# Mutating a nanobody against a staphylococcal DUF1433 protein

The target is a DUF1433 domain-containing protein from Staphylococcus epidermidis. Its site is a set of strands and adjoining loops, mixing polar, charged and hydrophobic side chains.

Target sequence: MKRKSQKQNIMMNKKKITLFLKYNMKDFRGIKFTEHKRNQMGNFVFKGYVNDDKNKNFTATAYHDDDYQFEGTIGWSEGLSELEKVDLKSVSEIKKEEKNKKDEN

Starting nanobody: QVQLQESGGGLVQAGGSLRLSCAVSGITISKYQMYWYRQAPGKQRELVAIIITPNRTQYADSAKGRFTISRDNTKNTVYLQMDNLKPEDTAVYYCNAFTFRGDYWGQGTQVTVSS

In silico complex, binder last:
Amino acid sequence: MKRKSQKQNIMMNKKKITLFLKYNMKDFRGIKFTEHKRNQMGNFVFKGYVNDDKNKNFTATAYHDDDYQFEGTIGWSEGLSELEKVDLKSVSEIKKEEKNKKDEN
Amino acid sequence: QVQLQESGGGLVQAGGSLRLSCAVSGITISKYQMYWYRQAPGKQRELVAIIITPNRTQYADSAKGRFTISRDNTKNTVYLQMDNLKPEDTAVYYCNAFTFRGDYWGQGTQVTVSS
């Protein structure tokens, strides 16, 4: 059985968090990750901010029930919450919608 | 400004129960990951339970089946129900809100379980 490295898991989760924020916030213009760690229960935890504005920050967890892969719901600062779209979509939902749009065209 | 205040600790005999409360002001707890930690004398602080938005939970092995983390968003309060308490559960219990700007901690509440 192949196990992905922690470096591979970190890279994959950063990509998923970026996709999530890109599709679920208004006016997404970029992201910066400032910290990541594993907590004592083995989850991957990420901190960062968007749009070059540290007041628009987040804390994201790749939870064990999601096979330690980020799917959605995170801690949003008040500044970032102001840009939140009405109907949030999980990473899996976003990927499914992108595949469907590509297949239709 | 964010404030967390724990309550509900005390002295209880082994096999007993306690419910800890963490009243939070300055943030809306439903938007954040909330944690219970504990620290026994001479030991490092350990993570006991997590509640993640929307309502996912995770527990340390020592707490599974005995402790339940929950929250009441209308009261902006996090709870830790502790059942079948053991002397090794004796510790100061801390509520924690994990944010980008750092962690917010309460002052802690002492739980002492006598044999």

All structures and outcomes here are computed rather than measured, so real binding may differ. Numbering is sequential along each chain and follows no antibody scheme. Each variant is built on the running best and compared with it.

## 1. Tyr32Asn

With Tyr32Asn in CDR1, predicted affinity rises sharply. The tyrosine hydrogen-bonds to the backbone of target Trp76, whereas asparagine finds no lasting partner, and binder Gln58 loses a backbone hydrogen bond to target Tyr63. These contacts do not explain the gain. The variant becomes the running best.

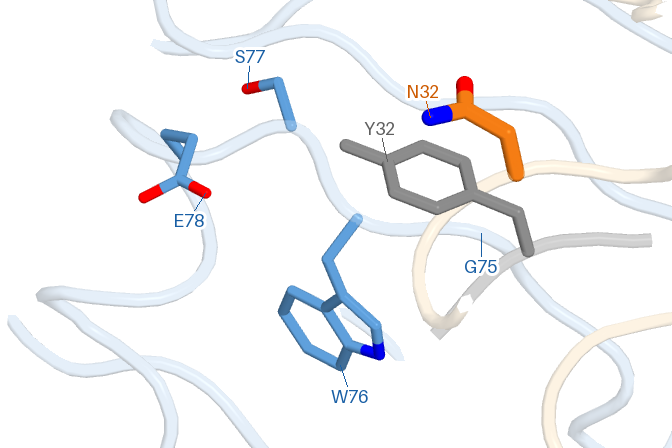
Tyr32Asn beside target Gly75 to Glu78, with the old side chain gray, the new one orange and target residues blue. Here and below, any dashes link polar atoms that lie close in one sampled model; a bond that most other predictions lack is treated as absent in the text.

## 2. Gln33Asn + Tyr59Leu + Phe100Glu

Gln33Asn + Tyr59Leu + Phe100Glu sends computed binding far down. In CDR3, Phe100 lies against target Thr34, Gly48, Tyr49, Lys54 and Asn57, of which glutamate keeps only Asn57. In CDR1, the shorter Asn33 hydrogen-bonds to target Thr61 but no longer to Thr59. Binder position 59 grazes target Met41 either way, so the other two mutations are likelier causes.

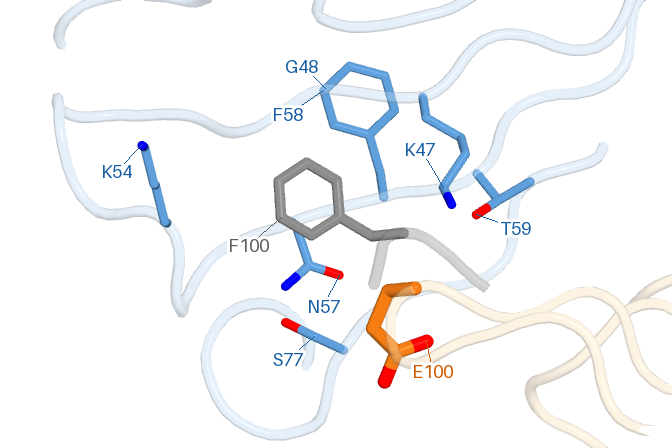
Phe100Glu near target Gly48, Lys54 and Asn57.

## 3. Gln33Arg

Gln33Arg makes predicted affinity fall steeply. Glutamine hydrogen-bonds to target Thr59 and Thr61, but with arginine the nanobody cannot be placed reliably. A long, charged side chain may not fit against this strand.

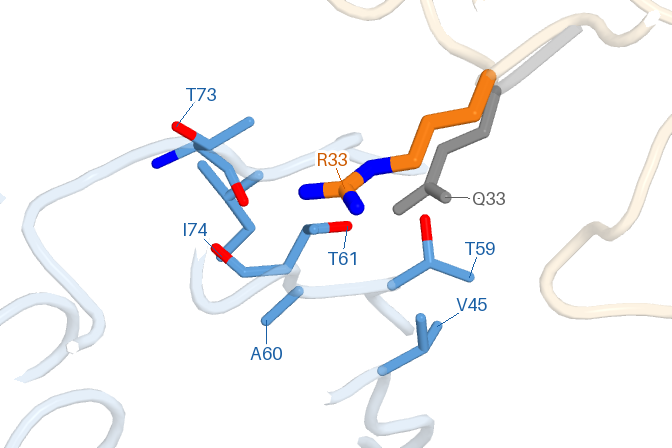
Gln33Arg laid onto the earlier pose, near target Thr59 and Thr61.

## 4. Phe100Leu

Computed binding goes down sharply with Phe100Leu. Leucine meets only target Lys47 and Asn57, and neighboring binder Arg101 loses its hydrogen bonds to target Asn55 and the Lys54 backbone. Hydrophobicity alone seems insufficient here, probably because the patch suits a broad, flat ring.

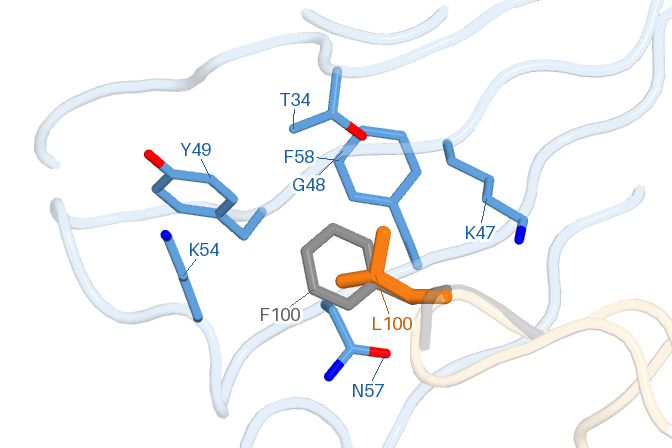
Phe100Leu among target Thr34, Lys47, Tyr49 and Asn57.

## 5. Tyr35Arg + Ile50Leu

For Tyr35Arg + Ile50Leu, predicted affinity falls a long way. Beforehand, binder Tyr35 brushes target Asn39 and binder Ile50 rests on target Met41. The variant's placement is too uncertain to show whether the added charge or the altered branching is responsible.

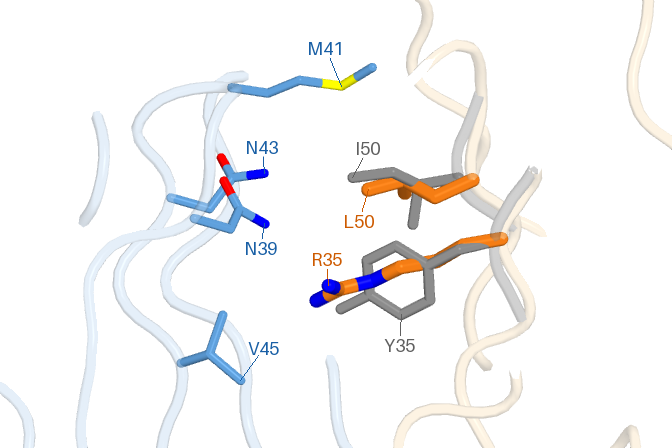
Tyr35Arg + Ile50Leu overlaid on the earlier pose, beside target Asn39 and Met41.

## 6. Pro54Ser

Pro54Ser leaves computed binding about the same. Neither residue holds a steady contact from this CDR2 position. Elsewhere, binder Gln58 regains its backbone bond to target Tyr63, while binder Ile52 leaves target Thr61. Proline's rigidity appears dispensable, but the mutation is not kept.

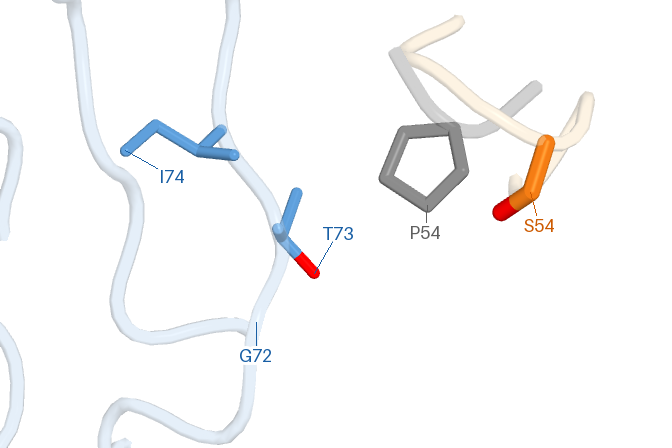
Pro54Ser near target Gly72, Thr73 and Ile74.

## 7. Lys31Ala + Thr99Ile

Predicted affinity falls with Lys31Ala + Thr99Ile. Alanine gives up the lysine's hydrogen bond to target Ser81 and only skims Gly75 and Trp76. Binder position 99 still bonds through its backbone to target Lys47, though its neighbors Phe98 and Arg101 lose contacts with target Thr59 and Lys54, respectively. Either mutation could be responsible.

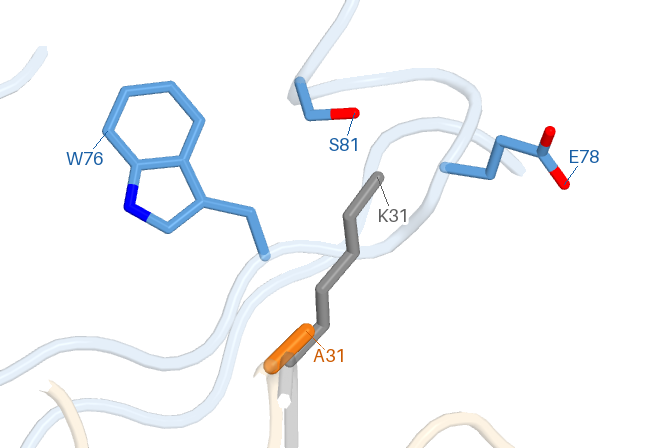
Lys31Ala beside target Trp76, Glu78 and Ser81.

## 8. Gln33Arg + Phe100Ser

Under Gln33Arg + Phe100Ser, computed binding goes far down. The pair removes both the amide that bonds to target Thr59 and Thr61 and the ring beside target Tyr49, and no dependable arrangement emerges. Since Gln33Arg alone does likewise, serine's share is unknown.

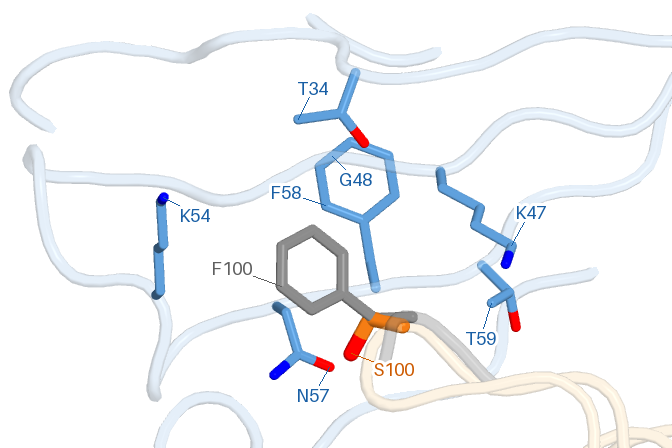
Phe100Ser superimposed on the earlier pose, near target Thr34, Gly48 and Asn57.

## 9. Ile52Val

Ile52Val in CDR2 holds predicted affinity roughly level. Isoleucine touches target Thr61, Tyr63 and Thr73, while valine, one carbon smaller, retains only Thr73. Binder Phe100 also gains contact with target Lys47. Bulk at position 52 seems to matter little, and the running best stays unchanged.

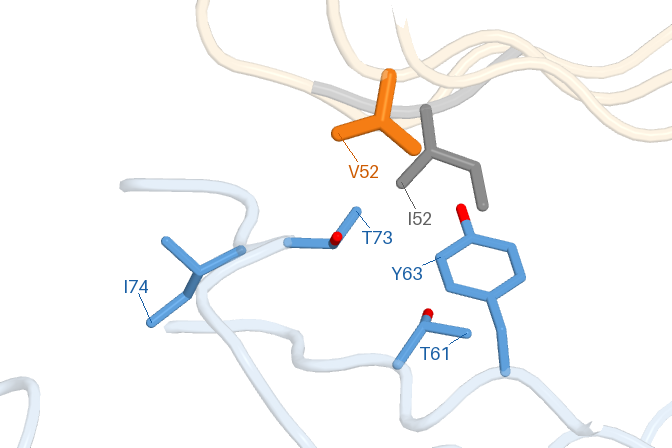
Ile52Val facing target Thr61, Tyr63 and Thr73.

## 10. Lys31Met

Computed binding is essentially unchanged by Lys31Met. A hydrogen bond to target Ser81 gives way to packing against Trp76 and Glu78. One kind of contact may compensate for the other, and the mutation is not carried forward.

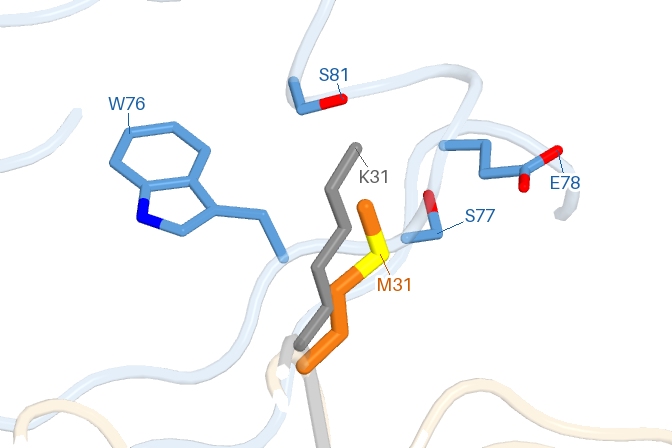
Lys31Met alongside target Trp76, Glu78 and Ser81.

## 11. Tyr59Ala + Phe100Tyr

With Tyr59Ala + Phe100Tyr, computed binding goes up. Tyr100 preserves the ring's contacts with target Thr34, Gly48, Tyr49 and Asn57, and trades Lys54 for Lys47, to which its backbone also hydrogen-bonds. Ala59, like the tyrosine before it, hardly reaches target Met41. Position 100 is thus the likelier source of the gain, although neither mutation is tested alone. Both enter the running best.

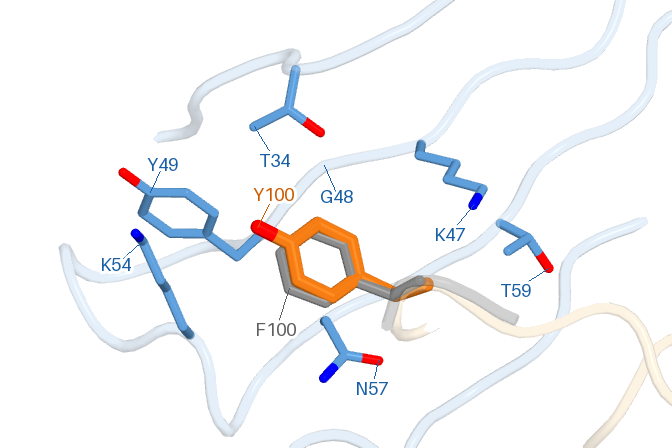
Phe100Tyr among target Thr34, Lys47, Tyr49 and Asn57.

## 12. Asn32Tyr + Thr53Tyr

Predicted affinity falls for Asn32Tyr + Thr53Tyr. The restored Tyr32 makes only glancing contact with target Gly75 to Glu78. Tyr53 keeps a backbone hydrogen bond with target Ile74 and adds contact with Leu88. The contacts offer no clear cause, but the first variant suggests that tyrosine at position 32 is a liability.

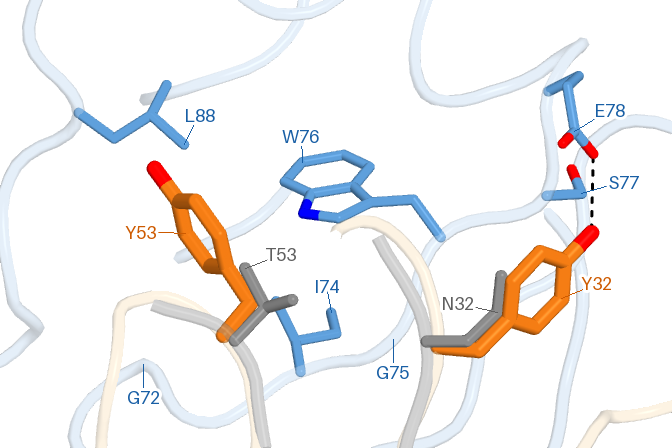
Asn32Tyr + Thr53Tyr near target Ile74, Trp76 and Leu88.

## 13. Tyr100Ser

Tyr100Ser drives computed binding steeply down. Of the target patch under the ring, serine reaches only Asn57, and binder Arg101 loses its bond to target Asn55. New CDR2 contacts with target Tyr63 and His64 do not compensate. A hydroxyl is apparently no substitute for the aromatic surface.

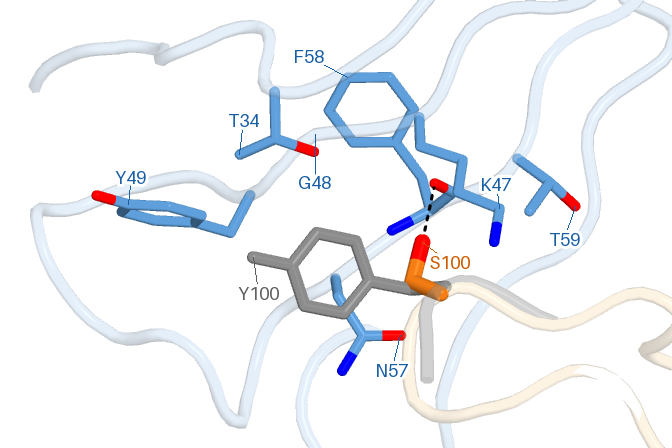
Tyr100Ser beside target Lys47, Tyr49 and Asn57.

## 14. Tyr100Glu + Arg101Asn

Tyr100Glu + Arg101Asn brings a large fall in predicted affinity. Glu100 hydrogen-bonds to target Thr34 and touches Lys47 and Asn57, but leaves Gly48 and Tyr49. Asn101 bonds to target Asn57, where arginine reached Asn55. The new polar contacts seem unable to replace the ring, though losing arginine may also contribute.

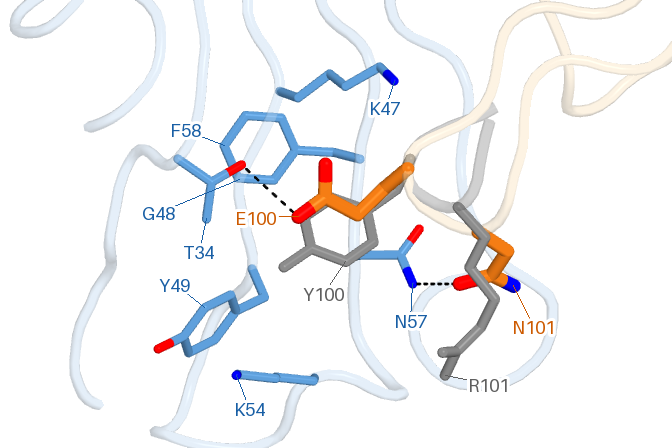
Tyr100Glu + Arg101Asn near target Thr34, Lys47 and Asn57.

## 15. Gln58Asn + Phe98Trp

Computed binding goes down greatly with Gln58Asn + Phe98Trp. In CDR2, Gln58 lies against target Met41 and Tyr63 and hydrogen-bonds to Asn43; the shorter asparagine engages His64 instead. In CDR3, Trp98 retains contact with target Lys37, Val45, Lys47 and Thr59 and adds Glu35, but binder Gln33 loses its hold on target Thr59. Lost reach at 58 and crowding at 98 are both plausible causes.

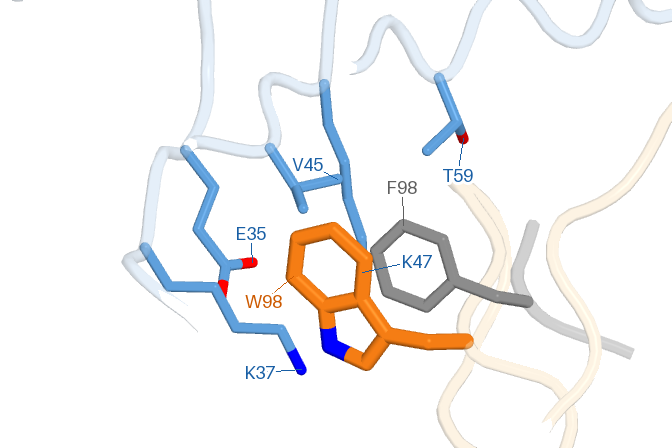
Phe98Trp among target Glu35, Lys37, Val45 and Thr59.

## 16. Ile52Ala + Ala59Tyr + Phe98Tyr

For Ile52Ala + Ala59Tyr + Phe98Tyr, predicted affinity rises. Tyr98 stays against target Lys37, Val45 and Lys47, leaves Thr59 and gains a hydrogen bond to Glu35, a natural partner for its hydroxyl. Ala52 gives up close contact with target Thr61 and Thr73, and the restored Tyr59 merely brushes target Met41. The new bond is a plausible explanation, though it is not isolated. All three mutations join the running best.

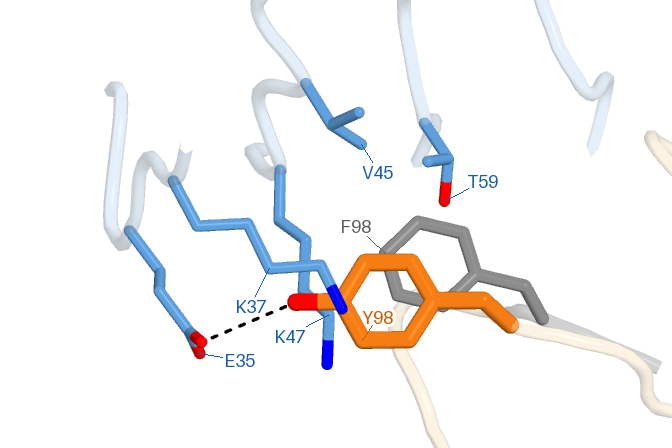
Phe98Tyr beside target Glu35, Lys37, Val45 and Lys47.

## 17. Tyr35Leu + Gln58Lys + Tyr100Arg

Tyr35Leu + Gln58Lys + Tyr100Arg takes computed binding sharply down. Flexible, positive side chains replace the amide bonded to target Asn43 and the ring beside target Tyr49, while leucine replaces a tyrosine grazing target Asn39. The resulting complex is too uncertain to interpret, though the outcome matches other variants lacking a ring at position 100.

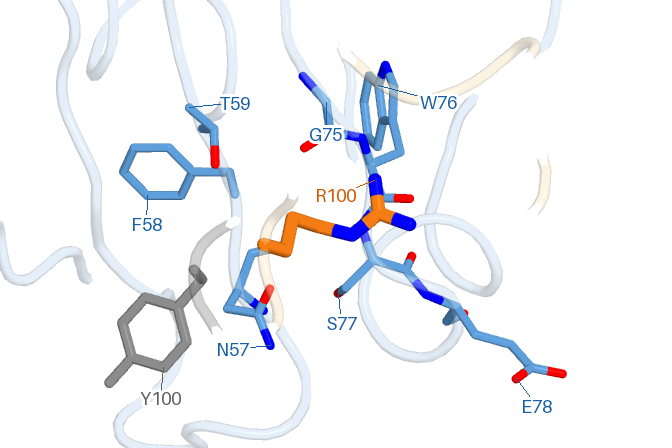
Tyr100Arg laid onto the earlier pose, near target Asn57, Thr59 and Trp76.

## The resulting design

The overall best is variant 16, which differs from the start by Tyr32Asn + Ile52Ala + Phe98Tyr + Phe100Tyr. Its predicted affinity is far higher than the starting nanobody's, and its interface is modelled with confidence.

Final nanobody: QVQLQESGGGLVQAGGSLRLSCAVSGITISKNQMYWYRQAPGKQRELVAIIATPNRTQYADSAKGRFTISRDNTKNTVYLQMDNLKPEDTAVYYCNAYTYRGDYWGQGTQVTVSS

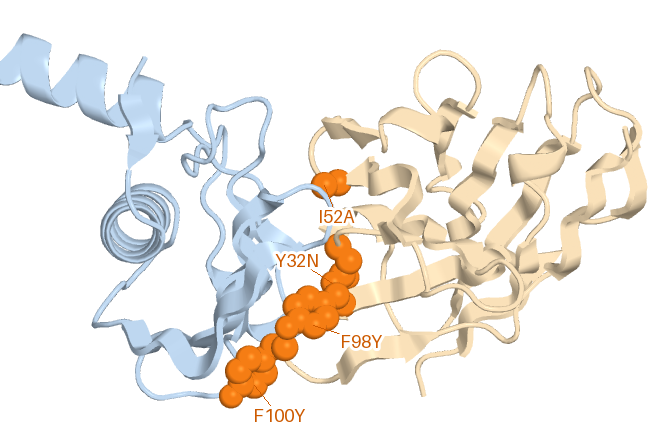
The final complex, with the target pale blue, the binder pale orange and side chains that differ from the start as orange spheres.

## What this target wants from a binder

The predictions most clearly favor an aromatic ring at binder position 100, covering target Thr34, Gly48, Tyr49 and Asn57. The best design has tyrosine there and at 98, where it rests on target Lys37, Val45 and Lys47 and bonds to Glu35. Alongside, binder Arg101 hydrogen-bonds to the target's Lys54–Asn55 loop.

They also favor glutamine at 33, facing target Thr61, and probably at 58, reaching target Asn43. Hydrophobic binder residues Leu47 and Ile50 meet target Met41, while binder Lys31 and Arg56 form salt bridges with target Glu84 and Asp66, respectively. Asparagine is preferred to tyrosine at 32, and positions 31, 52, 54 and 59 tolerate some change.

The predictions argue against arginine at 33 and, above all, against losing the ring at 100, whether to an aliphatic, small polar or charged side chain.